# Fitting a helical minibinder to an mRNA interferase

The site on this mRNA interferase, from the PVC group of bacteria, mixes oily side chains with polar and charged ones. A binder must cover the oily surface while finding partners for the polar groups it cuts off from water.

Target sequence: MSDSFPKRGEIFWVCLDPTVGTEVKKTRPGLILSNNSSNKFSKRVIIAPITSSTEKCFQFQARIQMPKGVKKVMLDQIRSVDKVRLRGQICSVSQSEMQEVERALRVALALK

Starting binder, 85 residues: HDEEDFSEEGQRRRVRRYIRRMRRLLERAERGELTEEEAERLMAEAFEELEEDKEEGMEEEVYQRALVALLMLSYEIGDALRRNS

Predicted starting complex, target first:
């Protein structure tokens, strides 16, 4: 248990915001981007949100396979979040998918 | 002395300082002069300072670019540490 930490390439349910009030908690899938040294010791991780949009996949996005189908990783919307916002793990991306994520990250860095 | 200025230019100057700090860490890692524990601590400081800037009103696009840049540099530092371990 002491060595369990979120790892780069893993996808988690992420609690992004509590709604005003206490009735609804929204969770969204997020891909862990931060390196494993940071993931082990920091209270925060860097994530990219994942959407189920069926629209065009832009160059700063990456397609990944999830249990419910192909999804898009949004590399222009990365965020640092406290680990307490992570819920259950969903899956992990393949090595080739992570290479595509890195390509999309480089595109996002070059924008604007 | 526009360093404390919250203008876009002042924010960009702060980001350039974070990037420079990370690049110096990379140089040390490439020379074998940086331990994994020390690297993690110093990188965490840069990320924490960037998060504080975000909380103090840093413009979203400046923050996003900075976060991506620091993330990519952290990958390079990690690679260099593994080469010299």
């Amino acid at each position: 248990m002491s060595d369990s930490f979120p790892k780069r390439g893993e996808i988690f349910w992420v609690c992004l915001d509590p709604t005003v009030g206490t009735e609804v908690k929204k969770t969204r899938p997020g891909l862990i981007l931060s390196n494993n040294s940071s993931n082990k010791f920091s209270k925060r991780v860097i994530i990219a949100p994942i959407t189920s949009s069926t629209e065009k996949c832009f160059q700063f996005q990456a397609r990944i396979q999830m249990p419910k189908g192909v999804k898009k990783v949004m590399l222009d919307q990365i965020r640092s979040v406290d680990k307490v916002r992570l819920r259950g793990q969903i899956c992990s991306v393949s090595q080739s998918e992570m290479q595509e994520v890195e390509r999309a990250l480089r595109v996002a860095l070059a924008l604007k | 002395h526009d360093e404390e200025d919250f203008s876009e230019e002042g924010q960009r100057r702060r980001v350039r300082r974070y990037i420079r700090r990370m690049r110096r860490l990379l140089e040390r890692a490439e020379r074998g002069e940086l331990t994994e524990e020390e690297a993690e601590r110093l990188m965490a400081e840069a990320f924490e300072e960037l998060e504080e800037d975000k909380e103090e009103g840093m413009e979203e696009e400046v923050y996003q670019r900075a976060l991506v840049a620091l993330l990519m540099l952290s990958y390079e530092i990690g690679d260099a540490l593994r080469r010299n371990s």

All structures here are modeled, and every verdict on binding is a prediction drawn from them, not a measurement. Each trial alters the binder and is compared with the working design, the best so far.

## Trial 1: E60L

Binder E60, in helix 3, has no steady contact with the target. With leucine there, the design ranks worse. L60 finds no partner either, so contacts do not explain the drop.

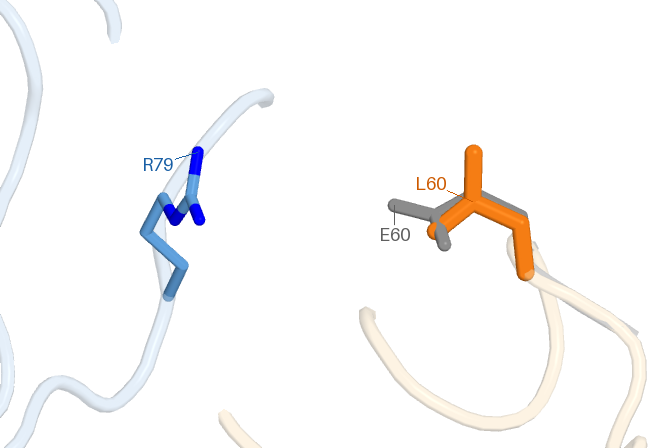
E60L near target R79, with the old side chain gray, the new one orange and target residues blue. Dashes in these pictures mark polar contacts in a single prediction; the text goes by what most predictions agree on, which may be fewer bonds.

## Trial 2: S74G

Binder S74, in helix 3, hydrogen-bonds to target N35. Predicted affinity falls sharply with glycine. G74 only grazes N35, so this design probably depends on the bond, which nothing replaces.

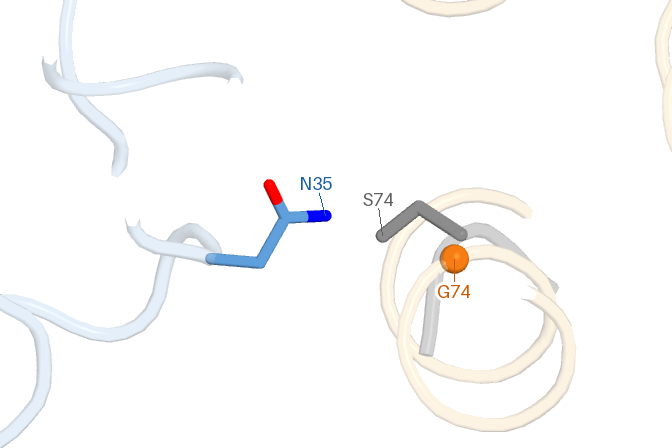
S74G beside target N35.

## Trial 3: G78D

One helical turn along, binder G78 makes no lasting contact. Aspartate is predicted to stabilize the complex and joins the working design. D78 rests against target N35 and hydrogen-bonds to it, plausibly because a carboxylate pairs well with asparagine's amide.

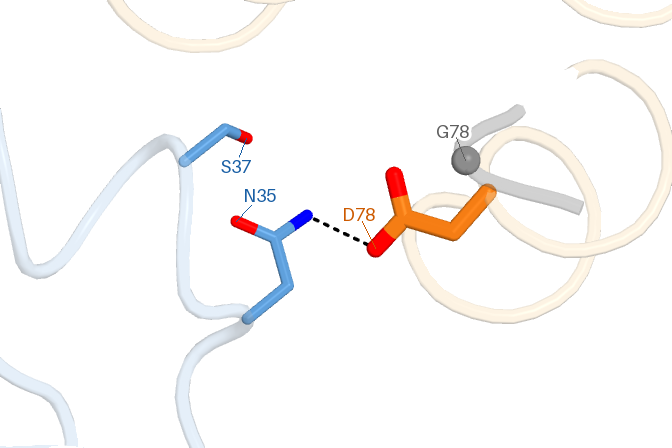
G78D with target N35 and S37.

## Trial 4: E61R/Y63W/L71V/Y75W

In helix 3, binder E61 touches target K112, Y63 skims S80, and L71 lies against L33, I46 and L105. Binder Y75 hydrogen-bonds to target R8 and the L33 backbone.

The combination ranks far worse. W75 spreads over more surface but loses the R8 bond, V71 leaves L105, and R61 and W63 make only glancing contact. Binder F47 and E51 also lose packing, so the bulkier residues may shift the fit.

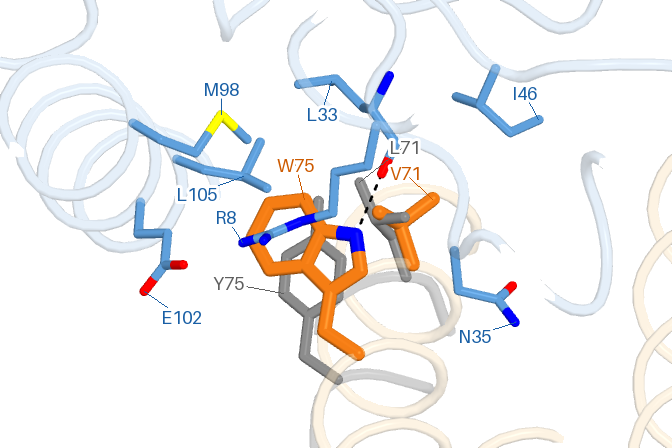
Y75W and L71V among target R8, L33, I46 and L105.

## Trial 5: E40Q/F47W/Q64L/V68I

In helix 2, binder E40 touches target S37 and F41, and F47 meets I46. In helix 3, Q64 contacts target Q77 and bonds to the I78 backbone, while V68 sits against I78, L105 and L109.

This variant underperforms in silico. Q40 and W47 keep the same partners, and I68 adds target A108. L64 cannot form glutamine's hydrogen bond, one possible cause among several changes.

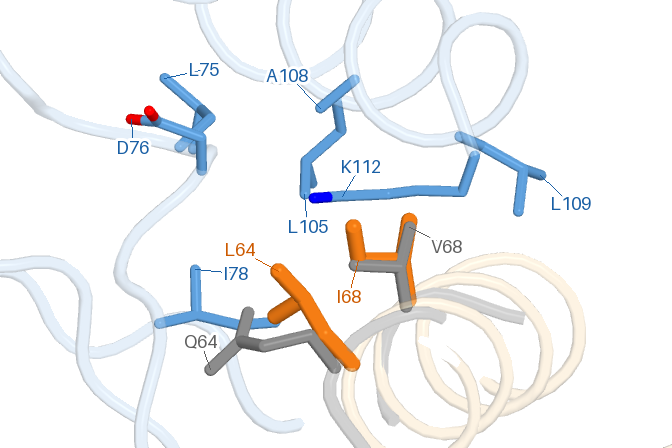
V68I and Q64L near target I78, L105, A108 and L109.

## Trial 6: E40Q/D78E

Binder E40 lies against target S37 and F41, and D78 bonds to N35. Predicted affinity holds about level, and the working design stays. Q40 loses F41, while E78 still leans on N35 without the hydrogen bond. An acid that reaches N35 may matter more than that particular bond.

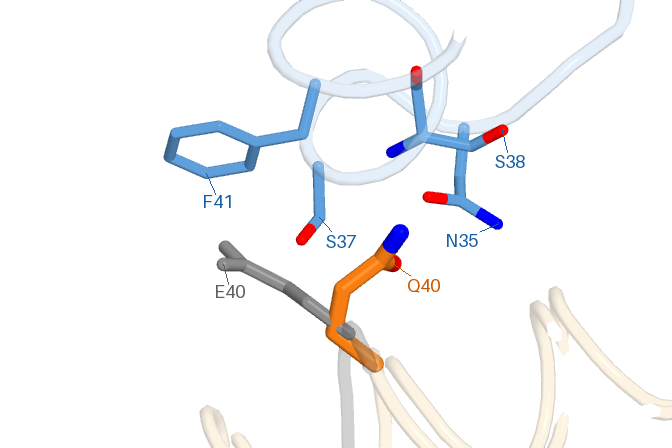
E40Q beside target S37 and F41.

## Trial 7: L71I/D78T

Binder L71 covers target L33, I46 and L105, while D78 engages N35. The pair is predicted to destabilize the complex severely. I71 no longer reaches L105, and T78 hardly meets N35. Losing the acid is a plausible cause, though neither change is tested alone.

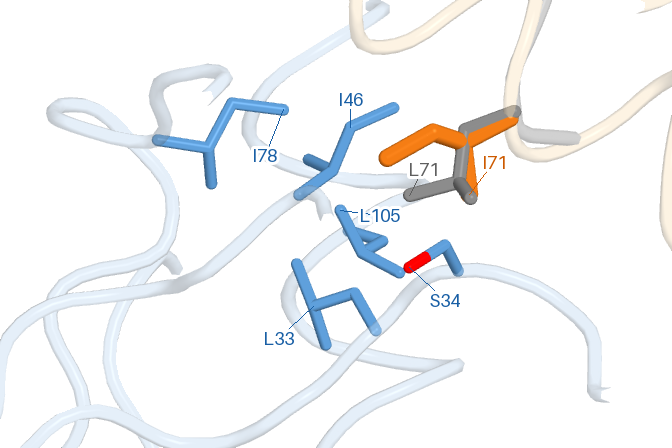
L71I with target L33, I46 and L105.

## Trial 8: E40N/E51K/R65K/L71V

Binder E40 touches target S37 and F41, and E51, also in helix 2, forms a salt bridge with R44. Binder R65 bonds to the target's K112 backbone, and L71 spans L33, I46 and L105.

The result ranks worse. N40 bonds to S37, K65 bonds to the L111 backbone, and V71 keeps only I46. K51 puts a positive charge beside target R44, likely turning attraction into repulsion.

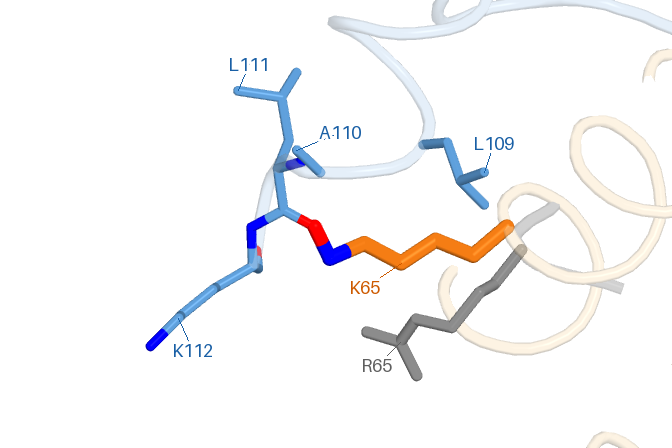
R65K near target L111 and K112.

## Trial 9: L67F

Binder L67, in helix 3, nestles against target I46, I78 and R79. Phenylalanine brings a steep fall in predicted affinity. F67 loses R79, and the binder's E51 salt bridge and Y75 bond to target R8 both disappear. The ring seems too bulky, displacing contacts well beyond its own.

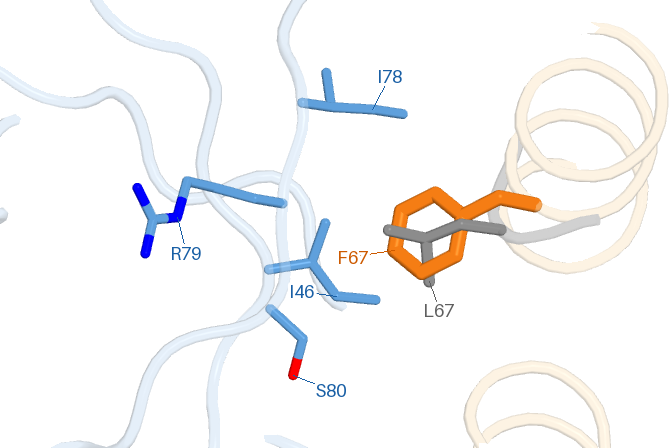
L67F among target I46, I78, R79 and S80.

## Trial 10: E40L/E51H/M72V/Y75Q

Binder E40 meets target S37 and F41, E51 pairs with R44, M72 lies along L105 and R106, and Y75 bonds to R8 and the L33 backbone.

In silico, this set underperforms badly. L40 keeps its partners, H51 trades the salt bridge for a hydrogen bond, and V72 exchanges R106 for L109. Q75 touches R8 but loses tyrosine's hydrogen bonds. The weakened polar anchors are likely contributors.

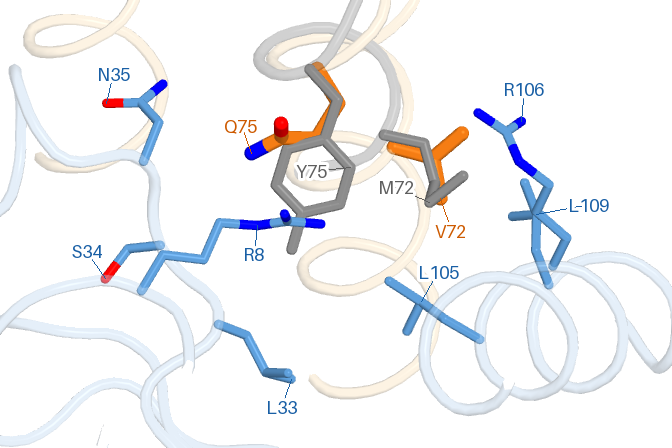
Y75Q and M72V near target R8, L33, L105 and R106.

## Trial 11: V68I/L71V

Binder V68 contacts target I78, L105 and L109, and neighboring L71 contacts L33, I46 and L105. The pair outperforms the working design in silico and is carried forward.

I68 extends to target A108, while V71 retreats to I46. Enlarging one side chain and trimming its neighbor may seat the helix better. Both changes appeared earlier in losing sets, which shows how little a group's result says about each member.

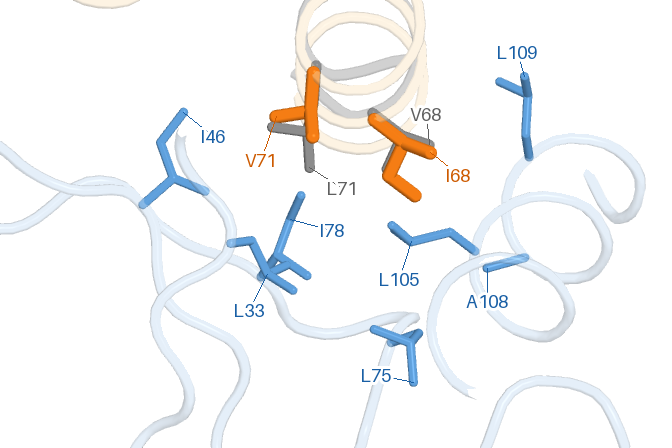
V68I and L71V against target I46, I78, L105, A108 and L109.

## Trial 12: E40K/D78S

Binder E40 rests on target S37 and F41, and D78 bonds to N35. These changes rank far worse. K40 keeps only F41, and S78 scarcely reaches N35. As with threonine, a small neutral residue seems a poor substitute for the acid.

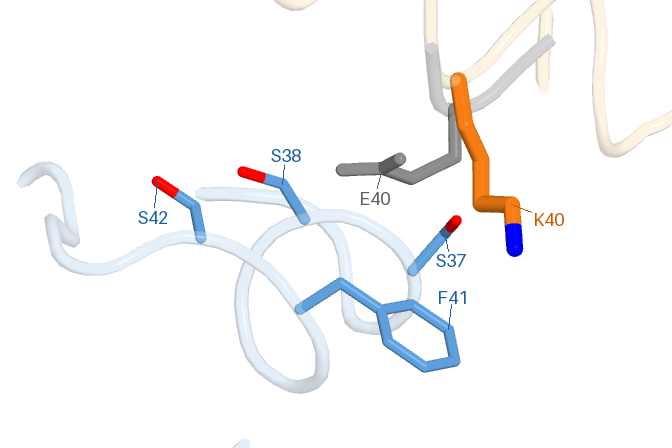
E40K near target S37 and F41.

## Trial 13: E61D/L67F

Binder E61 now lacks a steady partner, while L67 still meets target I46, I78 and R79. Predicted affinity drops steeply. The model cannot place this binder reliably, so no new contacts can be read, but trial 9 casts suspicion on F67.

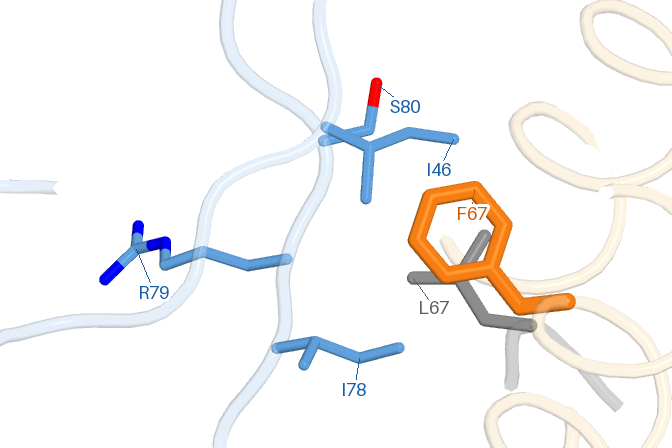
L67F with target I46, I78 and R79.

## Trial 14: E40R/A44I/Q64R/S74G

Binder E40 touches target S37 and F41, while A44, in helix 2, has no steady contact. Binder Q64 meets target Q77 and I78, bonding to the latter's backbone, and S74 now only brushes N35.

Predicted affinity rises, and all four changes enter the working design. R40 keeps its partners, and I44 gains target S38, F41 and S42. R64 reaches target D76 and bonds to the A108 backbone. These gains may outweigh the lost bonds from binder Y75 to R8 and D78 to N35, though no change can be credited alone. Unlike in trial 2, glycine at 74 probably costs little because serine has already lost its bond.

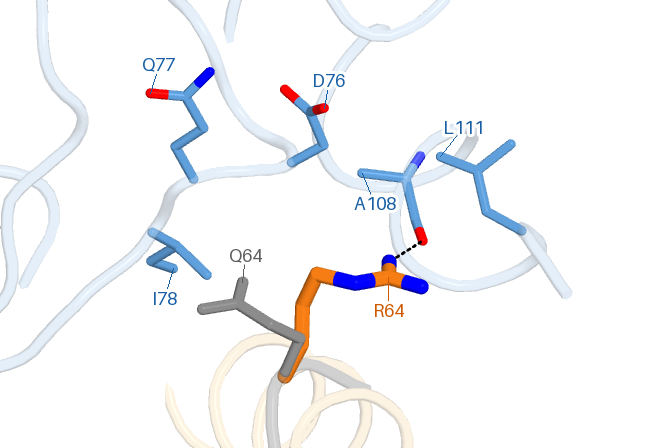
Q64R near target D76, Q77, I78 and A108.

## Trial 15: Y63R/Y75F

Binder Y63 skims target S80, while Y75 touches R8, L33, N35 and E102 and bonds to the L33 backbone. The changes are predicted to destabilize the complex greatly. R63 remains peripheral, and F75, lacking the hydroxyl, loses that bond along with L33 and N35. The hydroxyl probably helps hold the ring in place.

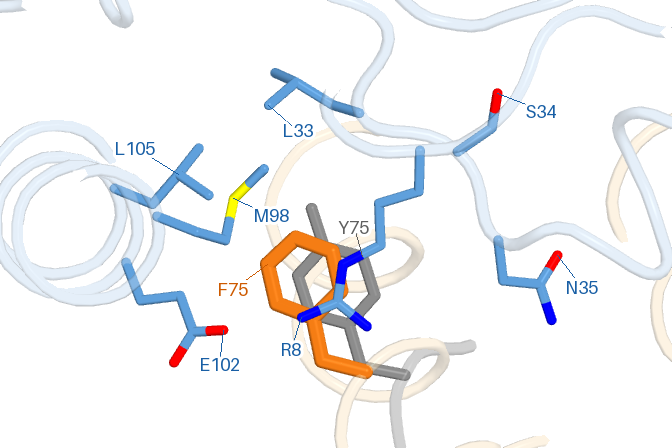
Y75F among target R8, L33, N35, E102 and L105.

## Trial 16: R40K/E61D

Binder R40 contacts target S37 and F41, and E61 contacts K112. The variant ranks about the same and is not kept. K40 loses S37 and D61 nearly leaves K112, while binder D78 regains its N35 bond, so losses and gains may cancel.

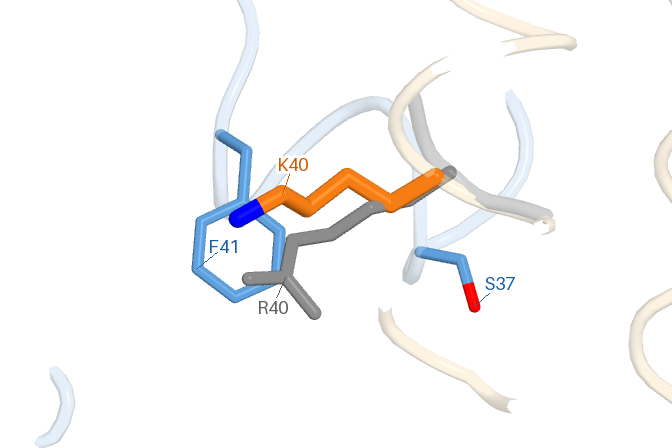
R40K beside target S37 and F41.

## What this target wants

The best design comes from trial 14 and carries E40R/A44I/Q64R/V68I/L71V/S74G/G78D. It ranks far better than the start, with a confidently modeled interface.

Final sequence: HDEEDFSEEGQRRRVRRYIRRMRRLLERAERGELTEEEARRLMIEAFEELEEDKEEGMEEEVYRRALIALVMLGYEIDDALRRNS

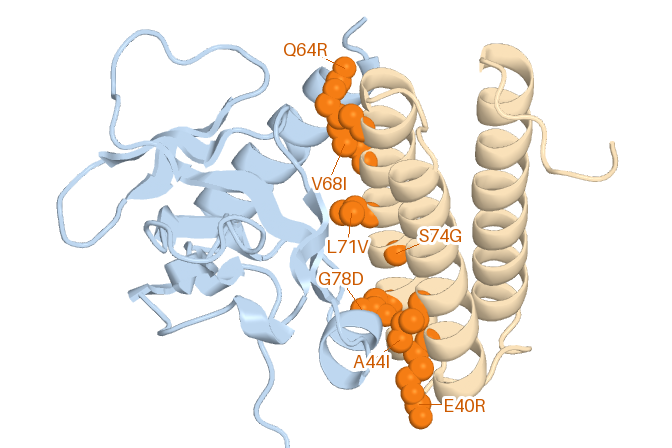
The final complex, with the target pale blue, the binder pale orange and changed side chains as orange spheres.

The predictions favor a closely fitted aliphatic core on helix 3: binder L67, I68, V71 and M72 over target L33, I46, I78, L105 and L109. At the polar rim, they favor tyrosine at binder 75, bonded to the target's L33 backbone, and an acid at 78 facing N35. Binder I44 against target F41 and R64 near D76 are favored as part of a group, while binder 40 accepts several polar residues.

The models argue against phenylalanine at binder 67 and against removing S74 while it holds target N35. With less certainty, since other changes came along, they also disfavor replacing binder Y75, putting serine or threonine at 78, and placing lysine at 51 opposite target R44.